# Fitting an antibody to a bacterial tRNA-binding protein

A glutamine sits in a strand of this bacterial tRNA-binding protein, flanked by an arginine and an isoleucine, with proline-bearing loops on either side. That stretch runs through the site addressed here by an antibody Fv. All structures and binding effects in this document are computational predictions, not measurements.

Target sequence: MAIDFDQFLAVDMRVGRVAAVEEFPQARKPAWKLTIDFGPEIGVKRSSAQITNYGREELEGRLVVAVVNFPPRQIGPSMSEVLCLGASDEEGQIILLEPRSDVPLGARVE

Starting Fv: VH: QVQLQQSGAELSKPGASVKMSCKASGYTFTDYDMHWIKQRPGQGLEWIGYIIPENGKTEYNQNFKDKATLTADKSSSTAYMELSSLTSEDSAVYYCARIDDDSSYWGQGTTLTVSS VL: DIQLTQSPSSLAVSAGDNVTMSCKSSQSLFDLEYKDDALAWYQQKPGQSPKLLIYWASFRQSGVPDRFTGSGSGTDFTLTISRVQVEDLAIYYCHQFLMGHTFGGGTKLEIK

Computed backbone of the complex, before any changes:
Amino acid sequence: MAIDFDQFLAVDMRVGRVAAVEEFPQARKPAWKLTIDFGPEIGVKRSSAQITNYGREELEGRLVVAVVNFPPRQIGPSMSEVLCLGASDEEGQIILLEPRSDVPLGARVE
Amino acid sequence: QVQLQQSGAELSKPGASVKMSCKASGYTFTDYDMHWIKQRPGQGLEWIGYIIPENGKTEYNQNFKDKATLTADKSSSTAYMELSSLTSEDSAVYYCARIDDDSSYWGQGTTLTVSS
Amino acid sequence: DIQLTQSPSSLAVSAGDNVTMSCKSSQSLFDLEYKDDALAWYQQKPGQSPKLLIYWASFRQSGVPDRFTGSGSGTDFTLTISRVQVEDLAIYYCHQFLMGHTFGGGTKLEIK
Repeated sequence: MAIDFDQFLAVDMRVGRVAAVEEFPQARKPAWKLTIDFGPEIGVKRSSAQITNYGREELEGRLVVAVVNFPPRQIGPSMSEVLCLGASDEEGQIILLEPRSDVPLGARVE
Repeated sequence: QVQLQQSGAELSKPGASVKMSCKASGYTFTDYDMHWIKQRPGQGLEWIGYIIPENGKTEYNQNFKDKATLTADKSSSTAYMELSSLTSEDSAVYYCARIDDDSSYWGQGTTLTVSS
Repeated sequence: DIQLTQSPSSLAVSAGDNVTMSCKSSQSLFDLEYKDDALAWYQQKPGQSPKLLIYWASFRQSGVPDRFTGSGSGTDFTLTISRVQVEDLAIYYCHQFLMGHTFGGGTKLEIK
């Protein structure tokens, strides 16, 4: 089904940088608790992300693309505020999207 | 043990306001949002909204944006809901609930009766 | 907004029967992040608060008898109660938590 351009614009996708990665043993499925910096306008957001195929060192400092305008959701004792975007590889692992080159934090994906 | 203790039954007149409470214990109050749900007599469950006690942010069902106001007091681990401009349609049992992806805990309900 | 439609609105059965009830969503409840459907089932016995039975469409909450089974995906979900017992007299609600929160209208189960 084709979409309208307004539907595309309604999805607010931004570039952020992973500032912290914490263990999330309370999660039902293996996940990290991420703290992601989207720059001064959007600020710092949290995500519970099922991307433990990445190690902590691989994630810290990494640029990610996330949808920032979903309502927060309660996942165990954590509020998940953004959805980090990725695609599944042939083995079903989530491969994160990122810019090929540096862009300002908070840059809107267009 | 997670417990949500709600305030007692309320009898109100049309046009008034009422504020009810939900005291949480047995968990870290600021780790979870607090939901409120309406159930009219013989009717189903209707989600009103939630509050995030950590920062006071709220989300409301559109039908309740002009009816309900949610607040929380971190120091007493208590969530509050105020209902304004009461009508007979507001007569219901109101639940507070802690809901996450794999568990939920509900208060005992507060019955509100609005009569002329 | 996501709408949930439950059917039937009520039914009456004999103890020992198997029952099935339906919850249909106006849009898919599949969560791309968690790879599960964001759908729960609640039981509300007379005079009591709702109790969570099934979470993420098919996972049974601790303490819930295995005669309660959640199934389905996308937009179509089913709660099945095998060998219904007298204490299963309740209203059953589905609940979505993908985008905001919505409860279905309920299915009232009576035991003859």

HC and LC mark the antibody's heavy and light chains, each numbered sequentially rather than by an antibody scheme. Residues without either label belong to the target.

In the starting model, HC loops surround that glutamine, Gln74, while the first LC loop faces Arg28, Lys29 and Arg73. Each variant is built on and compared with the baseline, the best design up to that point.

## The rim around Arg28 and Lys29

The LC K35R variant is predicted to bind the target about as well as the starting Fv. LC Lys35 only grazes Lys29, Ser88 and Ile94. Arginine hydrogen-bonds to Ser88 and the Gly92 backbone and rests against Ile94, but these additions bring no clear benefit, so lysine stays.

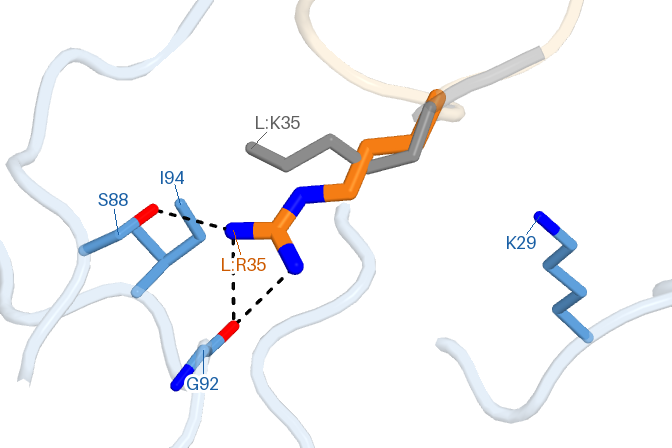
LC K35R beside Lys29, Ser88, Gly92 and Ile94, with the old side chain in gray, the new one in orange and target residues in blue, as in all close-ups. Dashes in these pictures mark polar contacts in a single prediction; the text follows the consensus of the predictions, so the two can differ.

The LC Y55F variant's predicted affinity is maintained. Either ring lies against Arg28 from this framework position, suggesting that the hydroxyl contributes little. The baseline keeps tyrosine.

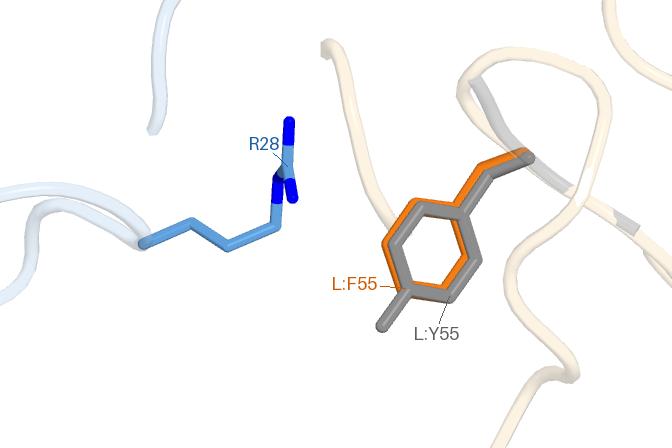
LC Y55F next to Arg28.

Applied to the baseline, LC F59Y is binding-neutral in the model. Both residues merely brush Arg28 from CDR-L2, and the added hydroxyl finds no target partner. The swap is not kept.

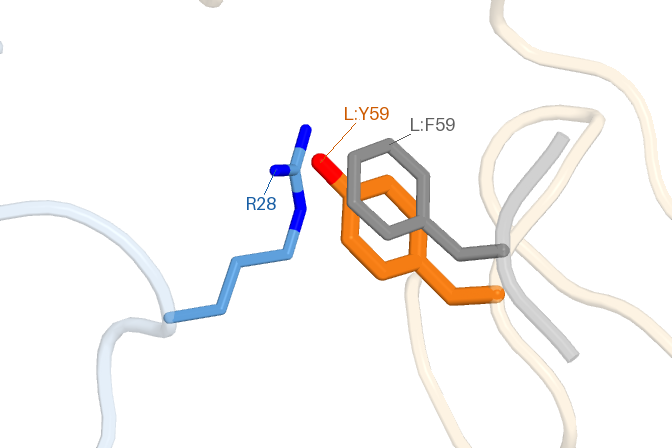
LC F59Y near Arg28.

Predicted binding after HC D102E + LC G100Y is improved. Neither original residue has a lasting target contact. HC Glu102, a methylene longer than aspartate, forms a salt bridge with Arg28, and LC Tyr100 meets Pro71, a ring that suits aromatic partners. LC Phe59 also settles against Arg28. Either swap could account for the gain, and both enter the baseline.

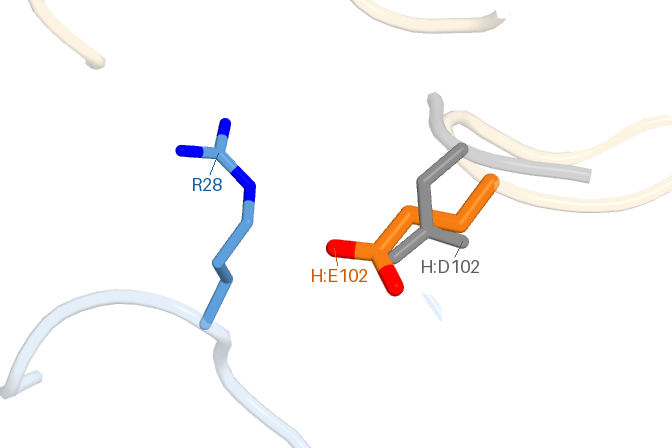
HC D102E with Arg28.

## CDR-L1 and the basic side chains

The LC D31N + D36G variant is predicted to bind much worse. LC Asp31 pairs with Arg73, and LC Asp36 with Arg28 and Lys29. Asparagine only skims Arg73, glycine holds no contact, and LC Trp56 leaves Arg28. The lost salt bridges are the likely cause, though their shares cannot be separated. Both aspartates stay.

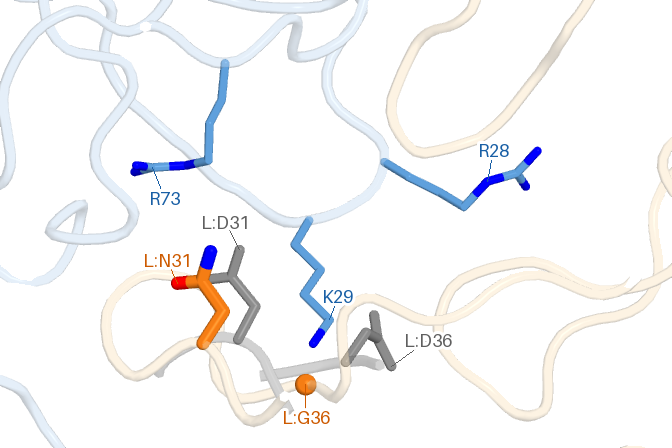
LC D31N + D36G facing Arg28, Lys29 and Arg73.

On the current baseline, the LC K35R variant's computed affinity is essentially unchanged. Lysine brushes Lys29 and Ile94, while arginine brushes Lys29 and Ser88 without the hydrogen bonds seen earlier. Lysine is retained.

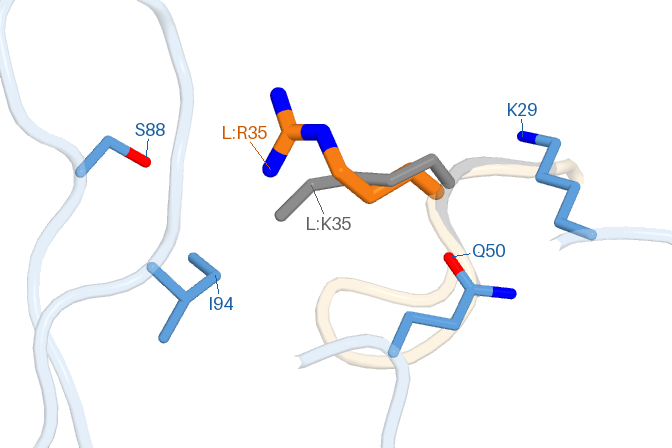
LC K35R among Lys29, Gln50, Ser88 and Ile94.

Applied to the baseline, LC E33Y + D36Y strongly disfavors predicted binding. LC Tyr33 keeps the glutamate's contact with Leu83 and adds Ala49. LC Tyr36 still touches Arg28 and Lys29 but cannot form salt bridges, and LC Trp56 again leaves Arg28. Aromatic contact seems a poor substitute for negative charge here, although either swap may be responsible. Neither is kept.

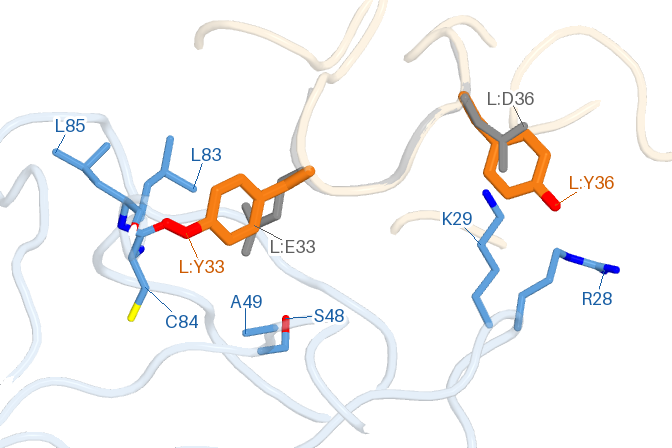
LC E33Y + D36Y with Arg28, Lys29, Ala49 and Leu83.

## The prolines and the central strand

Modelled binding after HC E59G + LC Y100F is about the same. Glycine gives up HC Glu59's faint contact with Pro71 and Pro72, while LC Phe100 meets Pro71 as tyrosine does. HC Tyr50 trades its hydrogen bond to the Pro72 backbone for packing. The LC Tyr100 hydroxyl appears dispensable, but the baseline stands.

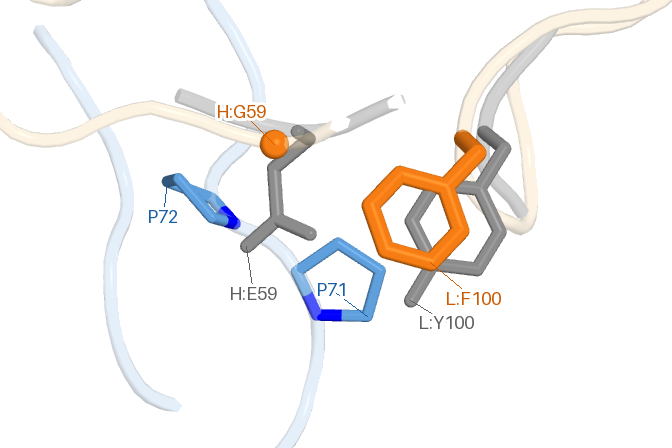
HC E59G + LC Y100F beside Pro71 and Pro72.

The HC Y32W + LC Y34V variant is predicted to bind better. HC Trp32 covers Gln74, Gly76 and Pro77, as tyrosine does, with a broader ring. LC Val34 gives up the tyrosine's contacts with Lys29, Ser48, Arg73 and Ile75, and its backbone bonds to Gln50. Meanwhile LC Glu33 leaves Leu83 and hydrogen-bonds to Ser48 and Ser80. The smaller valine may let the loop reseat, but neither swap is tested alone. Both are carried forward.

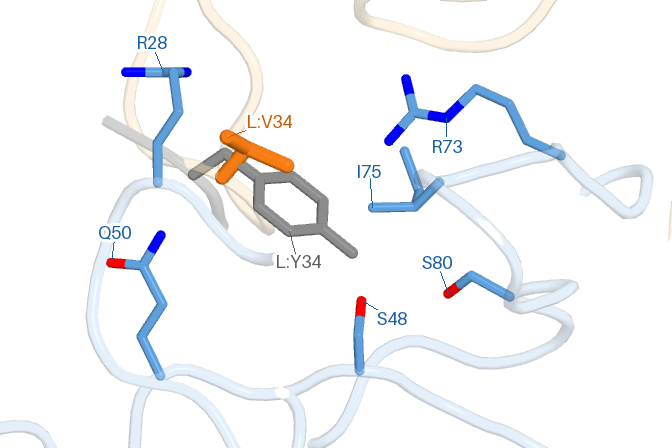
LC Y34V amid Ser48, Gln50, Arg73, Ile75 and Ser80.

## Aromatic and polar contacts at Arg28 and Gln74

The LC F59G variant's predicted affinity decreases. In this baseline LC Phe59 lies against Arg28, and glycine leaves nothing to meet it. Given tyrosine's earlier neutrality, a ring seems useful here, presumably as a flat surface for the arginine. Phenylalanine stays.

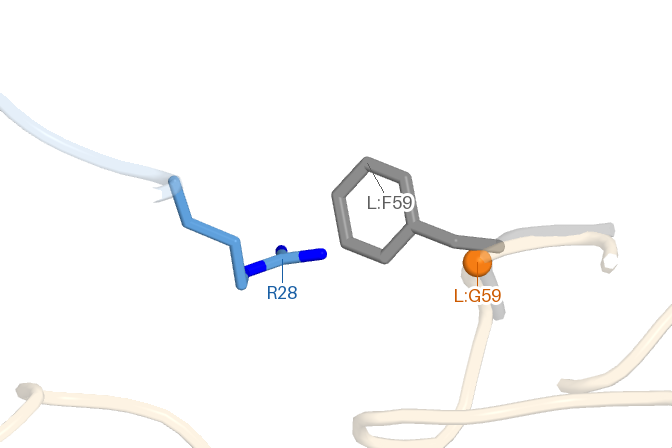
LC F59G near Arg28.

Applied to the baseline, HC W32I + Y50W is computed to weaken binding sharply. HC Ile32 retains Gln74 but loses Gly76 and Pro77. HC Trp50 touches Pro72 without the tyrosine's hydrogen bond to its backbone, and the LC Phe97 backbone releases Arg73. Reduced coverage and lost hydrogen bonds could both contribute. The pair is dropped.

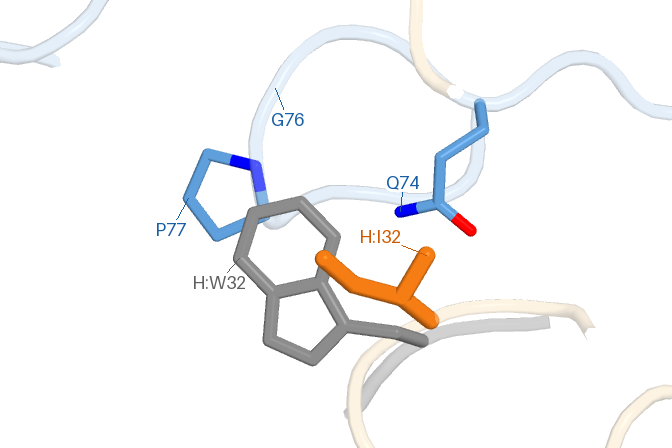
HC W32I against Gln74, Gly76 and Pro77.

Predicted binding after HC D33N is reduced. Asparagine preserves the backbone bond to Gln74 and the contact with Met79, so its own contacts do not explain the drop. However, HC Tyr50 loses its bond to Pro72, and HC Ile52 leaves Pro72 and Met79. The carboxylate may help position those neighbors or complement the basic surface, and it stays.

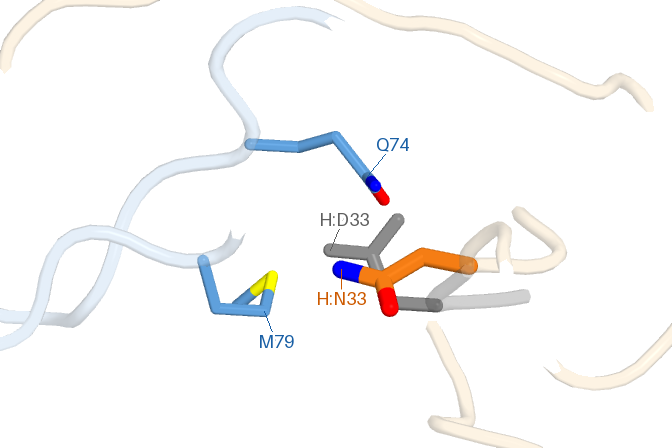
HC D33N with Gln74 and Met79.

## CDR-L1 beside Gln50

The LC K35R variant is predicted to bind better than the present baseline. Lysine and arginine now both lie against Gln50 and bond to Lys29 through the backbone. The new contacts arise nearby: LC Leu32 with Leu83, LC Glu33 with Ser48, and LC Val34 with Ile75, although HC Asp100 loses Gly76. Arginine may help seat the loop as it lies after HC Y32W + LC Y34V, which shows why a neutral swap can merit retesting. It joins the baseline.

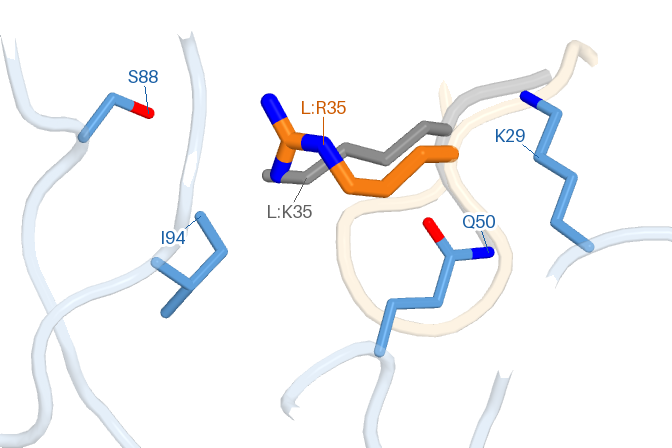
LC K35R beside Lys29, Gln50, Ser88 and Ile94.

## CDR-H3 along Gln74 to Gly76

The HC D101K + LC D36R variant's predicted affinity falls steeply. In the baseline, HC Asp101 pairs backbone to backbone with Gln74, touches Ile75 and bonds to the Gly76 backbone, while LC Asp36 engages Arg28 and Lys29. The variant cannot be placed reliably, so its contacts are unknown. Repulsion from the basic site is a plausible cause, and both charge reversals are discarded.

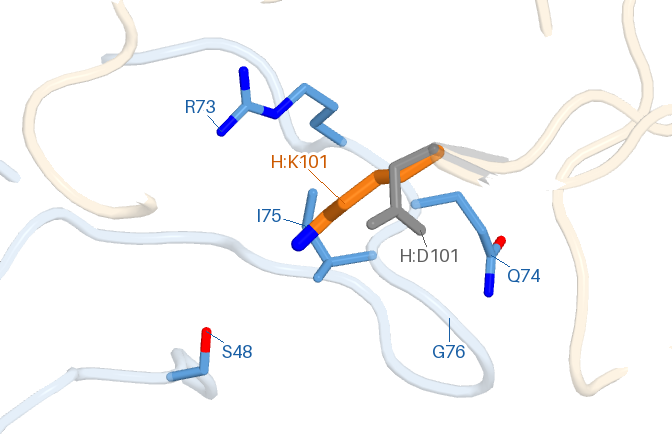
HC D101K, with the variant superimposed on the baseline's pose, near Arg73, Gln74, Ile75 and Gly76.

Applied to the baseline, HC D100S has little predicted effect on binding. Serine touches Gln74 just as aspartate does, so this acid appears to need no charge for its role. The baseline is unchanged.

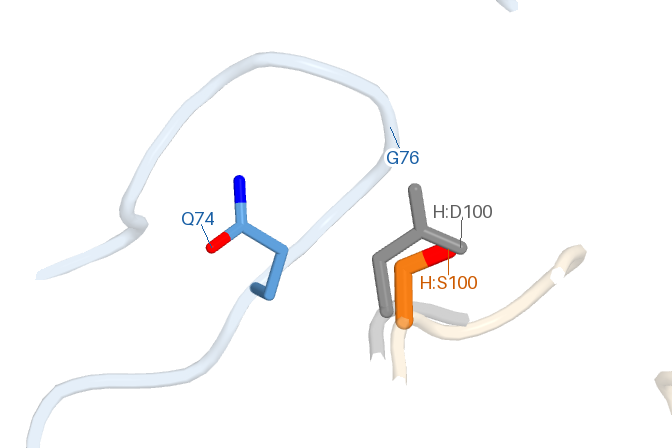
HC D100S beside Gln74 and Gly76.

Computed binding after HC I52W + D101F is weaker. HC Trp52 meets the same Pro72 and Met79 as isoleucine. HC Phe101 touches Gln74 and Ile75 but loses the aspartate's hydrogen bonds, and LC Phe97 releases Arg73. Those polar losses are the more visible explanation, though tryptophan's bulk could also matter. Neither swap is kept.

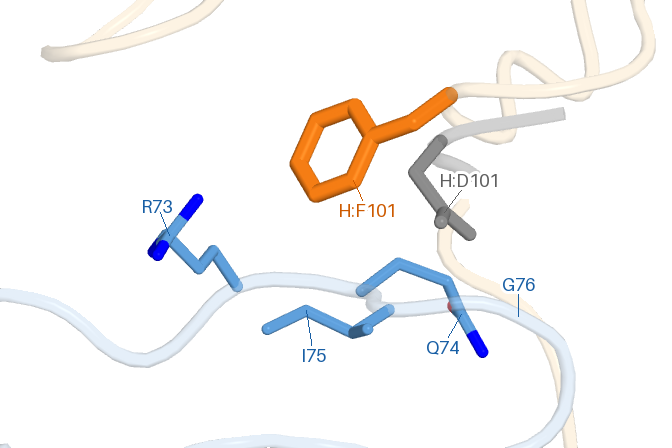
HC D101F along Arg73, Gln74, Ile75 and Gly76.

The HC D101N + LC Y100W variant is predicted to bind far worse. HC Asn101 bonds to the Gln74 backbone but loses Ile75 and Gly76, and LC Phe97 again releases Arg73. LC Trp100 still meets Pro71. Even a close mimic of aspartate seems unable to hold its arrangement along the strand, but the larger ring may share the blame. The baseline stands.

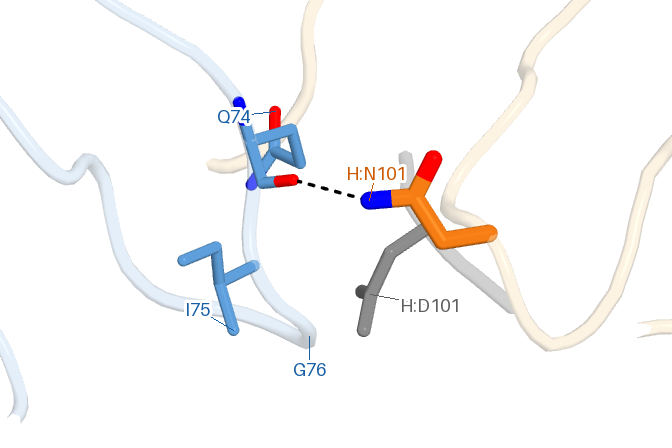
HC D101N with Gln74, Ile75 and Gly76.

## Ser48, Ser80 and Arg73

The LC E33D variant's predicted affinity drops markedly. LC Glu33 hydrogen-bonds to Ser48 and Ser80 and forms a salt bridge with Arg73. Aspartate loses all of these and touches Leu83 instead, while LC Leu32, LC Val34 and LC Arg35 lose packing contacts. Since the charge is unchanged, the shorter reach is the likely cause. Glutamate stays.

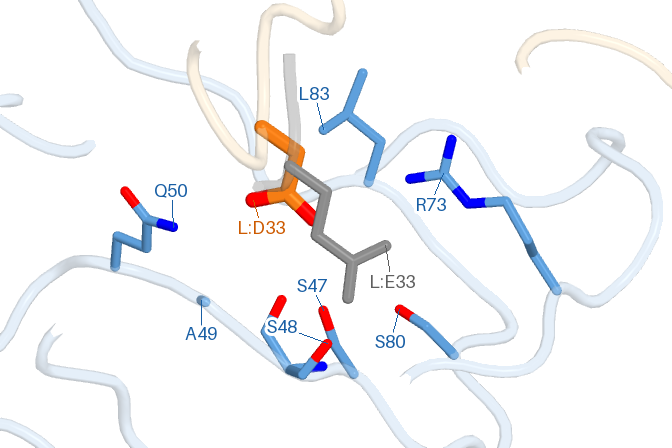
LC E33D among Ser48, Arg73, Ser80 and Leu83.

## What the target asks of a binder

The best design carries HC Y32W + D102E and LC Y34V + K35R + G100Y. It is predicted to bind far better than the starting Fv, with a confidently modelled interface.

Final Fv: VH: QVQLQQSGAELSKPGASVKMSCKASGYTFTDWDMHWIKQRPGQGLEWIGYIIPENGKTEYNQNFKDKATLTADKSSSTAYMELSSLTSEDSAVYYCARIDDESSYWGQGTTLTVSS VL: DIQLTQSPSSLAVSAGDNVTMSCKSSQSLFDLEVRDDALAWYQQKPGQSPKLLIYWASFRQSGVPDRFTGSGSGTDFTLTISRVQVEDLAIYYCHQFLMYHTFGGGTKLEIK

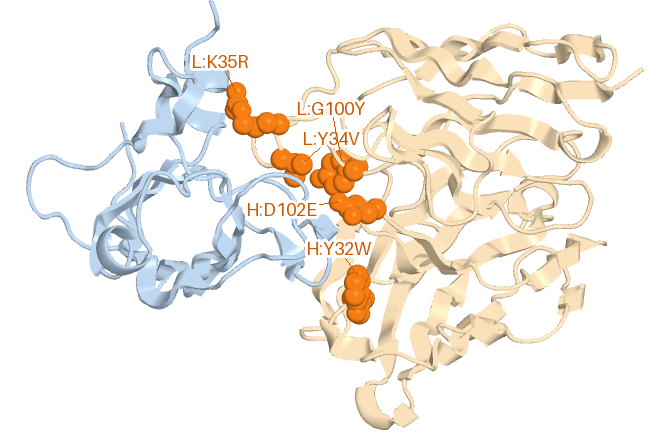
The final complex, with the target in pale blue, the Fv in pale orange and side chains that differ from the start as orange spheres.

The predictions favor well-placed acids opposite the basic residues: LC Asp36 and HC Glu102 at Arg28, LC Asp36 also at Lys29, and LC Asp31 and LC Glu33 at Arg73. LC position 33 appears to need glutamate's length to reach Ser48 and Ser80. HC Glu54 pairs with Arg46 but is untested.

Along the central strand, they favor hydrogen bonds: HC Asp101 to Gln74 and Gly76, the HC Asp33 backbone to Gln74, and HC Tyr50 to the Pro72 backbone. Rings suit the surrounding surfaces, with HC Trp32 over Gly76 and Pro77, LC Tyr100 at Pro71, and LC Phe59 at Arg28. In CDR-L1, the preferred design combines a compact LC Val34 with LC Arg35.

The models tolerate serine at HC position 100 and exchanges between tyrosine and phenylalanine at LC positions 55, 59 and 100. They argue against shortening LC Glu33, neutralizing HC Asp33 or removing the LC Phe59 ring. Replacing LC Asp36 or HC Asp101 also looks best avoided, although that evidence comes entirely from paired swaps.